# A nanobody against a helix-turn-helix protein

The target, a helix-turn-helix domain-containing protein from Gammaproteobacteria: MRTKHTKLLDWLKTATDEAVEATGTTRGYLRQIAYGNKVSSAEIASSIELATGGAVTRQELRPDDWSRIWPELTAA

The starting binder, a nanobody (VHH): QLQLVESGGGLVQAGGSMRLSCAASGSDSNYVDGWHRQAPGKQRELVAAILRSVTYYDDSVKGRFTISRDNTKNTVYLQMNSLKVEDTAVYYCARSGALYAPYSYWGQGTQVTVSS

Computed backbone of the complex, before any changes:
Amino acid sequence: MRTKHTKLLDWLKTATDEAVEATGTTRGYLRQIAYGNKVSSAEIASSIELATGGAVTRQELRPDDWSRIWPELTAA
Amino acid sequence: QLQLVESGGGLVQAGGSMRLSCAASGSDSNYVDGWHRQAPGKQRELVAAILRSVTYYDDSVKGRFTISRDNTKNTVYLQMNSLKVEDTAVYYCARSGALYAPYSYWGQGTQVTVSS
């Protein structure tokens, strides 16, 4: 089952070239992540969270291992 | 209404350090906090941004500037080290819902002048 990230797709519709560049990747790769065809690296996932203002989170983008990568996020 | 107040600017020698502060009044919603600068005759540019623990820096300031946030004081800081004459600018803090979003709240700006 592939996870579609609708908020990332919505963000891409209006994102400036500067905002996309700040994620460290391309619009094409971001679309692949958004359709669930690729899982972003930890660095790209963090940059997407910042660029989207938290609408798309690191936990959402790396559901299988976010708690190992960012154990500080488990303190809820 | 949200208001942002910068402080800490002034005159500093090249190689020196300076810390800027941006105190926010009002809502403590999750925002992307940013520092921008505008030098005479140039466009305003993003210098650094932070959301929670995730940071962004322009290549020109990486390794020299550090952005941080104190949530208990609703205040964002920019620690500027190894300052160069080309860092001379008016520095603005800003809050937005996303990086480069069309809706941003801006402070009045604080002058930073780096002398040789």

The site is mostly helical, taking in target E18, A19 and A22, a stretch from S46 to the loop residue G53, and R58. The binder meets it with two loops, CDR2 and CDR3. Numbering is sequential along each chain, not by an antibody scheme.

All structures here are computed models, and all outcomes are predictions drawn from them, not measurements. Each round edits the running best, initially the starting binder, and is compared with it.

## CDR2 and CDR3 around target L50

Round 1. Binder V54 rests against target S46, L50 and R58. What does V to A at position 54 do to the strength of the complex?

Prediction: Weakens it. The variant cannot be placed reliably on the target, but alanine is probably too small to cover this patch.

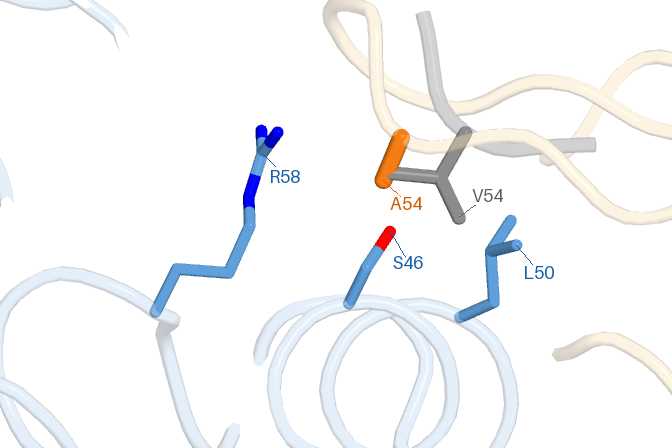
V to A at position 54, with the old side chain gray, the new one orange, and target S46, L50 and R58 blue. Each close-up shows one of several predicted models, with close polar atoms joined by dashes; some don't hold up in repeat predictions, and the text doesn't count them.

Round 2. Binder L51 touches target E49, L50 and G53, while binder A98 touches target T52. Is L to G at position 51, with A to V at position 98, favourable or unfavourable for binding?

Prediction: Unfavourable. No dependable structure emerges. Glycine removes a packing side chain and may loosen CDR2, though either edit could be responsible.

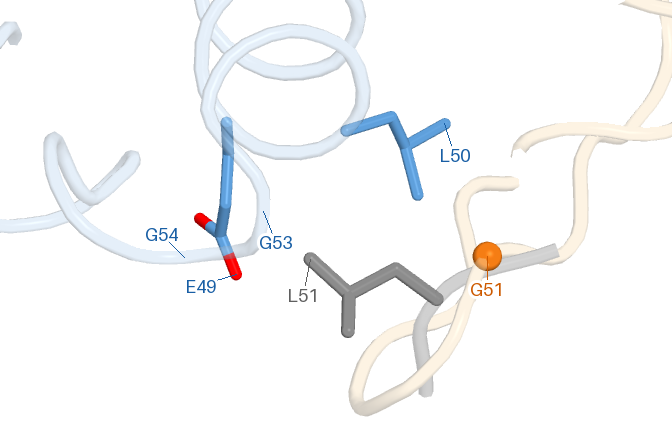
L to G at position 51, beside target E49, L50, G53 and G54.

Round 3. Binder Y56 lies against target A22 and L50. Does Y to R at position 56 affect binding?

Prediction: It seems to: binding weakens. The arginine's placement is uncertain, but its charge probably suits these nonpolar neighbours poorly.

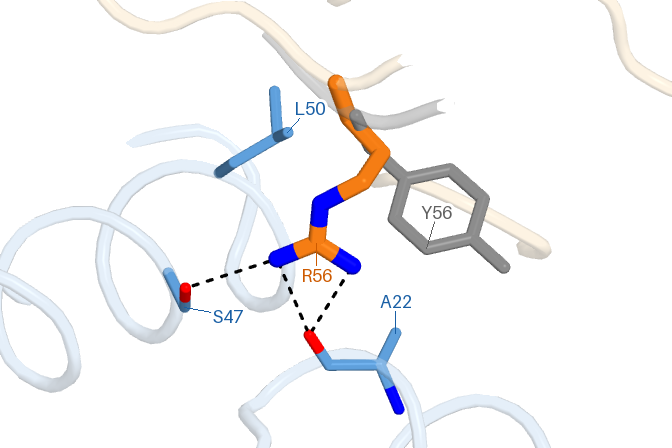
Y to R at position 56, near target A22, S47 and L50.

Round 4. Binder L51 meets target E49, L50 and G53. Binder L99 touches target L50 and A51, sharing a backbone hydrogen bond with the latter. What do L to F at position 51 and L to V at position 99 do to the complex?

Prediction: They weaken it, leaving no trustworthy pose. The ring may be too bulky or the valine too short; the effects cannot be separated.

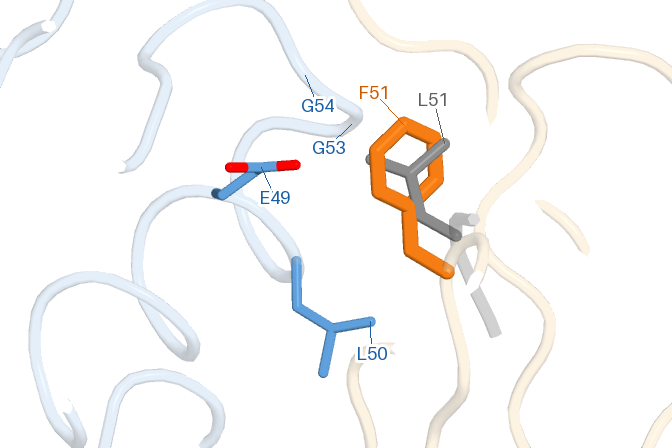
L to F at position 51, beside target E49, L50, G53 and G54.

## CDR2 beside target R58

Round 5. Binder S53 only grazes target R58. Is S to R at position 53 favourable or unfavourable?

Prediction: Unfavourable, so the starting binder remains the running best. The new contacts are unresolved, but repulsion between two arginines is a plausible cause.

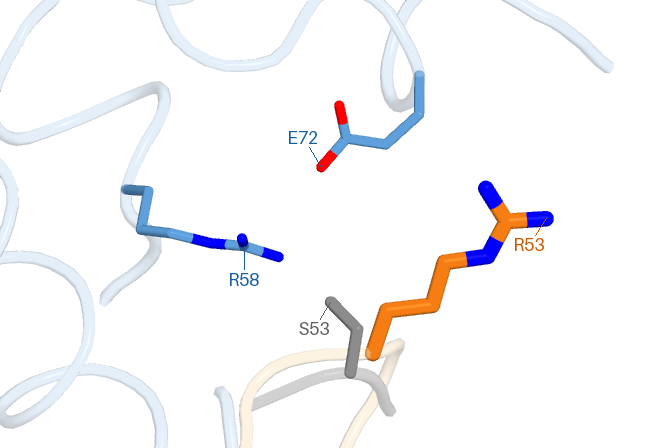
S to R at position 53, with target R58 and E72.

Round 6. Binder S53 again begins in slight contact with target R58. Does S to D at position 53 affect binding?

Prediction: It seems to: binding improves, and this becomes the running best. Binder D53 forms a salt bridge with target R58. That attraction apparently outweighs the like charge of nearby target E72 and two lost contacts, binder V54 with target R58 and binder Y56 with target L50.

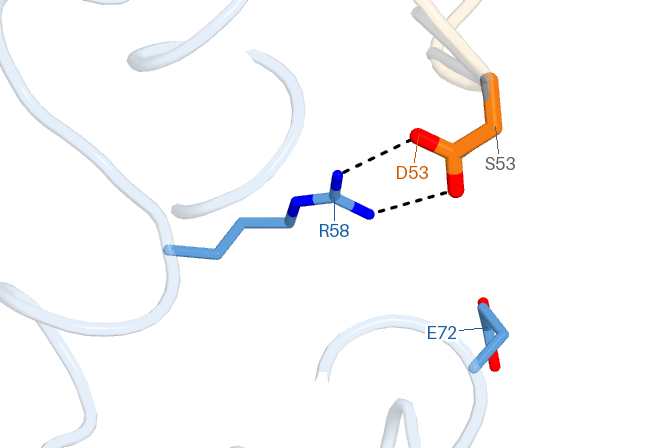
S to D at position 53, with target R58 and E72.

Round 7. Binder S29, in CDR1, has no consistent target contact, while binder V54 now touches target S46 and L50. What do S to D at position 29 and V to L at position 54 do to the complex?

Prediction: They strengthen it, and both carry forward. Binder L54 reaches target S46, E49, L50 and R58, and binder Y100 gains target T16. Binder D29 has no steady partner, so leucine's longer reach is the likelier explanation, though neither edit is tested alone.

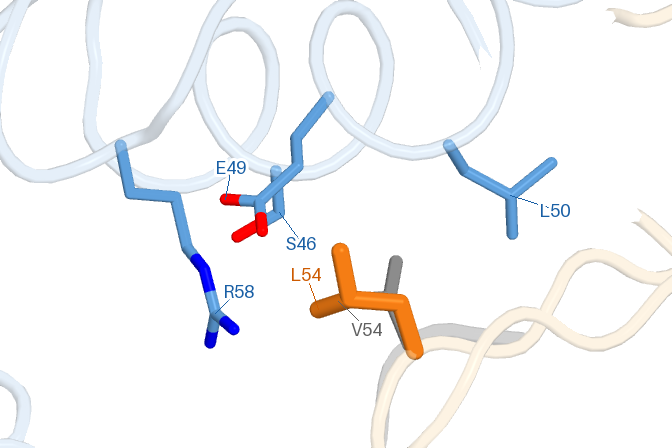
V to L at position 54, among target S46, E49, L50 and R58.

Round 8. Binder L51 sits against target E49, L50 and G53, and binder D53 pairs with target R58 near E72. Is L to T at position 51, with D to P at position 53, favourable or unfavourable?

Prediction: Strongly unfavourable, with no reliable placement. Proline cannot keep the salt bridge and may distort the loop, while threonine offers less nonpolar surface. Either could contribute.

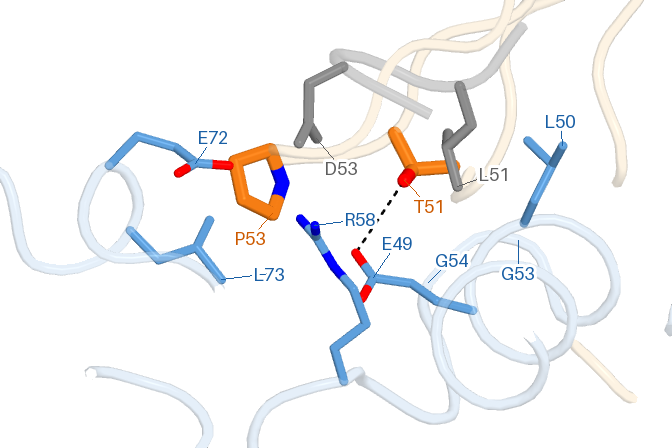
L to T at position 51 and D to P at position 53, with target residues including E49, L50, R58 and E72.

## Both loops across the target helices

Round 9. Binder L99 touches target L50 and hydrogen-bonds to the backbone of target A51. Binder Y100 covers target T16, E18 and A19. Do L to F at position 99 and Y to F at position 100 affect binding?

Prediction: They seem to: binding weakens greatly. The pose is uncertain. A ring may fit poorly at position 99, but this pair alone cannot assign the cause.

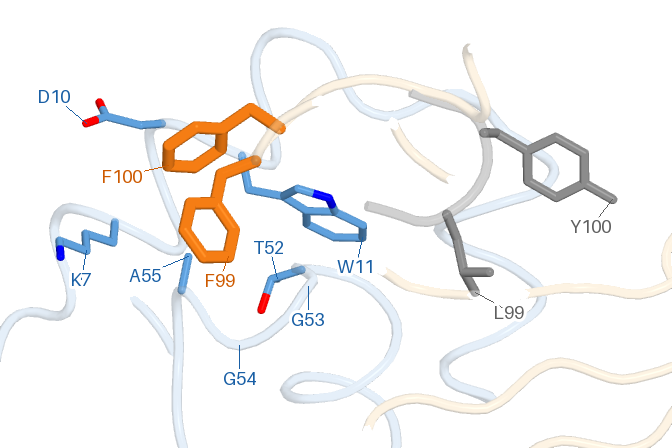
L to F at position 99 and Y to F at position 100, overlaid on the earlier pose, with target residues including K7, D10, W11 and T52.

Round 10. Binder Y56 now rests only on target A22. What does Y to I at position 56 do to the strength of the complex?

Prediction: Strengthens it, giving a new running best. Binder I56 settles against target S47 and L50, although binder L51 loses target E49 and binder Y100 loses target T16. A compact, branched hydrophobic side chain probably fits this helix face better.

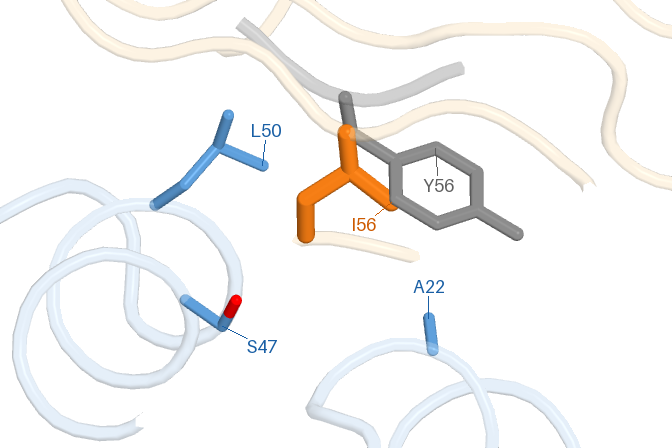
Y to I at position 56, near target A22, S47 and L50.

Round 11. Binder I50 just brushes target L50. Is I to F at position 50 favourable or unfavourable?

Prediction: Strongly unfavourable. No convincing pose results, and so slight a contact does not explain the loss. The ring might disturb the shape of CDR2.

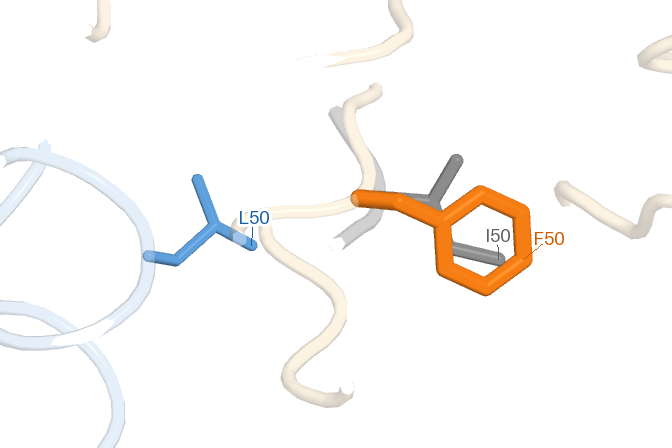
I to F at position 50, overlaid on the earlier pose beside target L50.

Round 12. Binder L99 lies against target A51, their backbones hydrogen-bonded. Does L to Y at position 99 affect binding?

Prediction: It seems to: binding weakens sharply. The new contacts are unknown, but a bulky ring may keep the backbones apart, which would also fit round 9.

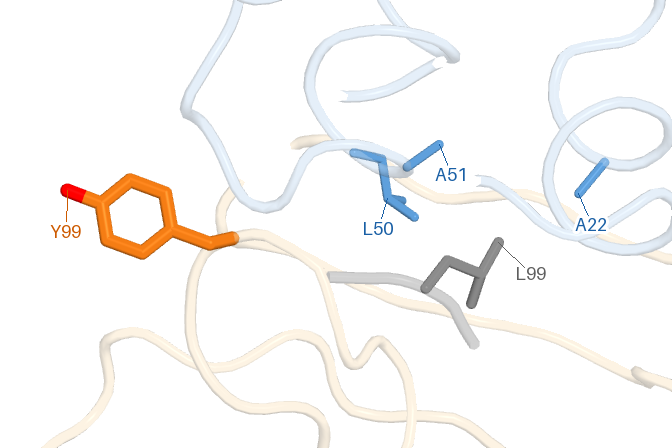
L to Y at position 99, overlaid on the earlier pose near target A22, L50 and A51.

Round 13. Binder Y100 touches target E18 and A19. What does Y to F at position 100 do to the strength of the complex?

Prediction: Nothing notable, so tyrosine stays. Phenylalanine keeps both contacts, and binder I56 gains target A22. The hydroxyl looks dispensable, which points to position 99 as the main problem in round 9.

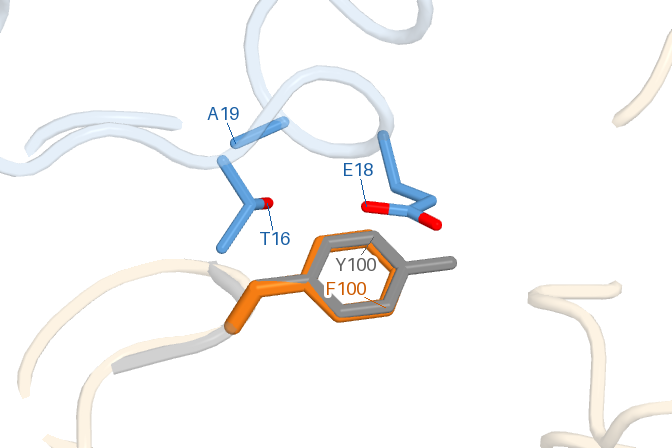
Y to F at position 100, with target T16, E18 and A19.

## The patch around target S46 and E49, and the CDR3 edge

Round 14. Binder N30 skims target G53, while binder L54 contacts target S46, E49, L50 and R58. Is N to L at position 30, with L to F at position 54, favourable or unfavourable?

Prediction: Strongly unfavourable, without a dependable structure. Phenylalanine may overfill the patch, but the CDR1 edit cannot be excluded as a cause.

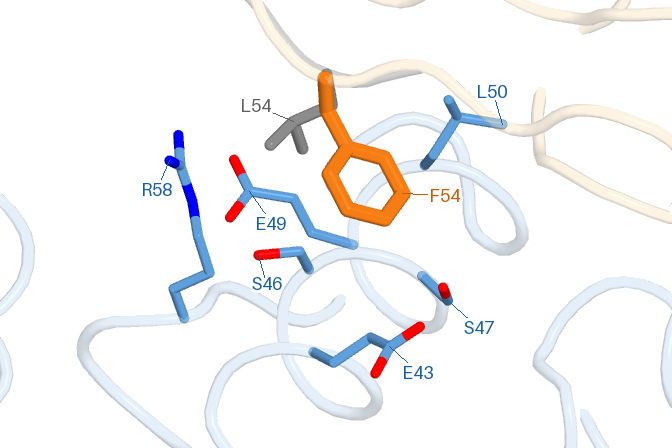
L to F at position 54, overlaid on the earlier pose, with target residues including S46, E49, L50 and R58.

Round 15. Binder L54 spans target S46, E49, L50 and R58. Does L to I at position 54 affect binding?

Prediction: It doesn't appear to, and leucine stays. Isoleucine keeps the same partners, while binder A49 gains target L50 and binder L51 regains target E49. Similar size and hydrophobicity probably make the two interchangeable.

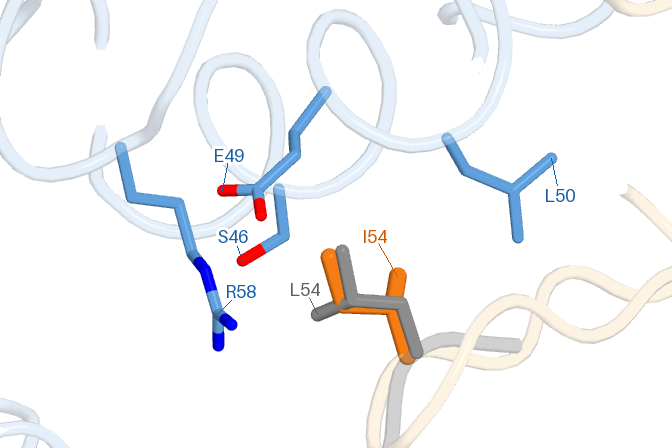
L to I at position 54, among target S46, E49, L50 and R58.

Round 16. Binder L54 covers that same patch, and binder G97 lightly touches target T52 and G53. What do L to S at position 54 and G to K at position 97 do to the complex?

Prediction: They weaken it. Binder S54 hydrogen-bonds to target S46 and keeps target L50 but loses the other partners, while binder K97 stays peripheral. Binder A49 and I56 gain target L50 and A22, respectively. These gains may not repay leucine's lost packing, though lysine could also contribute.

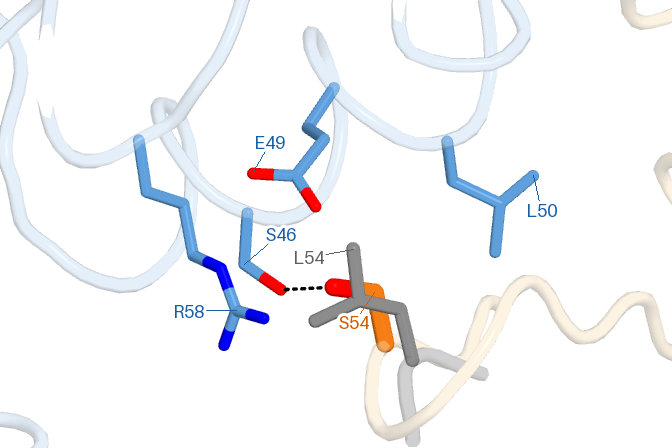
L to S at position 54, among target S46, E49, L50 and R58.

Round 17. Binder R52 forms a salt bridge with target E49, and binder Y100 rests on target E18 and A19. Is R to Y at position 52, with Y to R at position 100, favourable or unfavourable?

Prediction: Strongly unfavourable. Binder Y52 hardly reaches target E49, and binder R100 retains only target A19, although binder L51 and I56 gain target E49 and A22, respectively. The lost charge pair, the lost ring packing or both probably account for the drop.

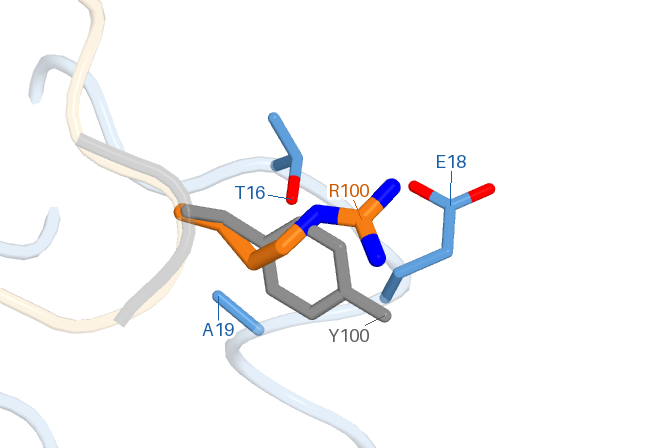
Y to R at position 100, with target T16, E18 and A19.

Round 18. Binder A98 sits against target T52. Does A to T at position 98 affect binding?

Prediction: It doesn't appear to, so alanine stays. Threonine keeps target T52 and adds target W11. There seems to be room for it, but the extra contact brings no evident benefit.

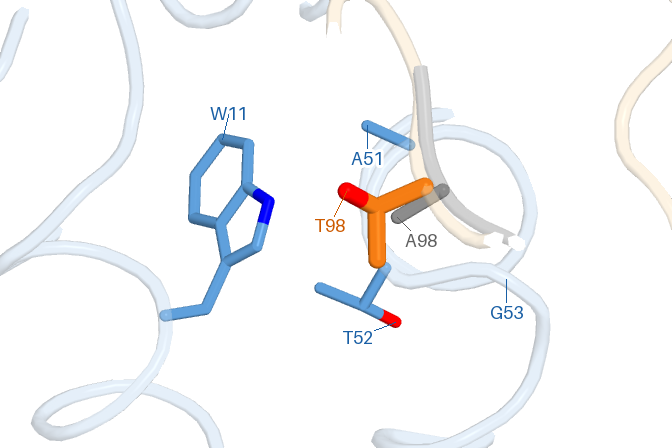
A to T at position 98, near target W11, A51, T52 and G53.

Round 19. Binder L54 nestles among target S46, E49, L50 and R58. What does L to E at position 54 do to the strength of the complex?

Prediction: Weakens it greatly, and no reliable pose remains. Although target R58 is positive, glutamate would probably put a partly buried charge against target L50 and beside the negative target E49.

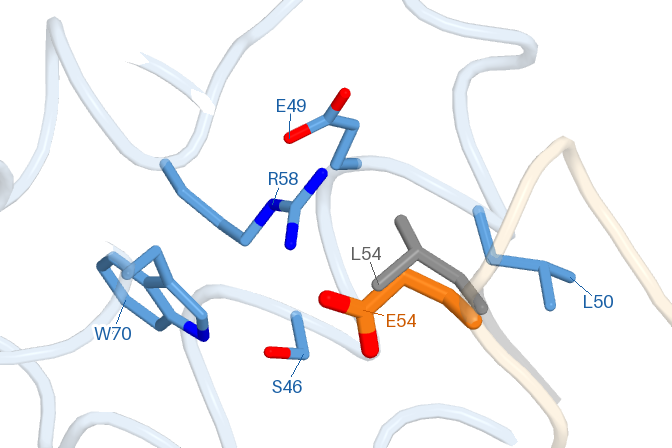
L to E at position 54, overlaid on the earlier pose among target S46, E49, L50, R58 and W70.

## The whole interface

The best design overall: QLQLVESGGGLVQAGGSMRLSCAASGSDDNYVDGWHRQAPGKQRELVAAILRDLTIYDDSVKGRFTISRDNTKNTVYLQMNSLKVEDTAVYYCARSGALYAPYSYWGQGTQVTVSS

It carries S to D at position 29, S to D at position 53, V to L at position 54 and Y to I at position 56. It is predicted to bind far better than the start, with moderate confidence in the modelled interface.

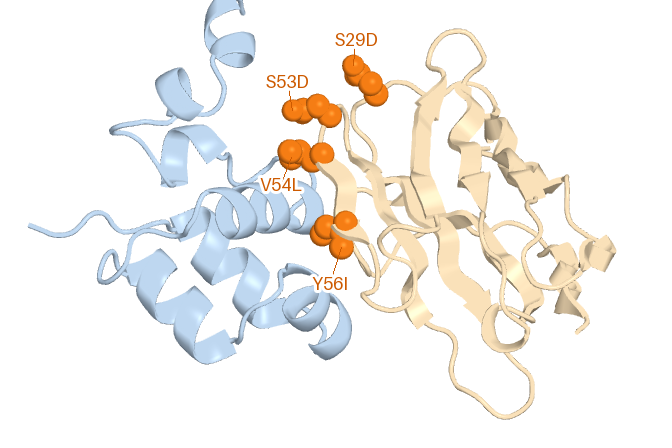
The final complex, with the target pale blue, the binder pale orange and side chains that differ from the start as orange spheres.

In CDR2, the predictions favour aliphatic packing around target L50: leucine at binder position 51, leucine or isoleucine at 54, and isoleucine at 56. They also favour complementary charges, with binder R52 facing target E49 and binder D53 facing target R58. The evidence for positions 51 and 52 comes only from paired edits.

In CDR3, they favour alanine or threonine at position 98, leucine at 99 with its backbone bonded to target A51, and tyrosine or phenylalanine at 100 over target E18 and A19.

They argue against arginine at binder positions 53 and 56, small or acidic side chains at 54, and aromatic rings at 50 and 99, and possibly at 51 and 54. This target appears to want medium-sized hydrophobic side chains against its helix face, with charges placed opposite their partners.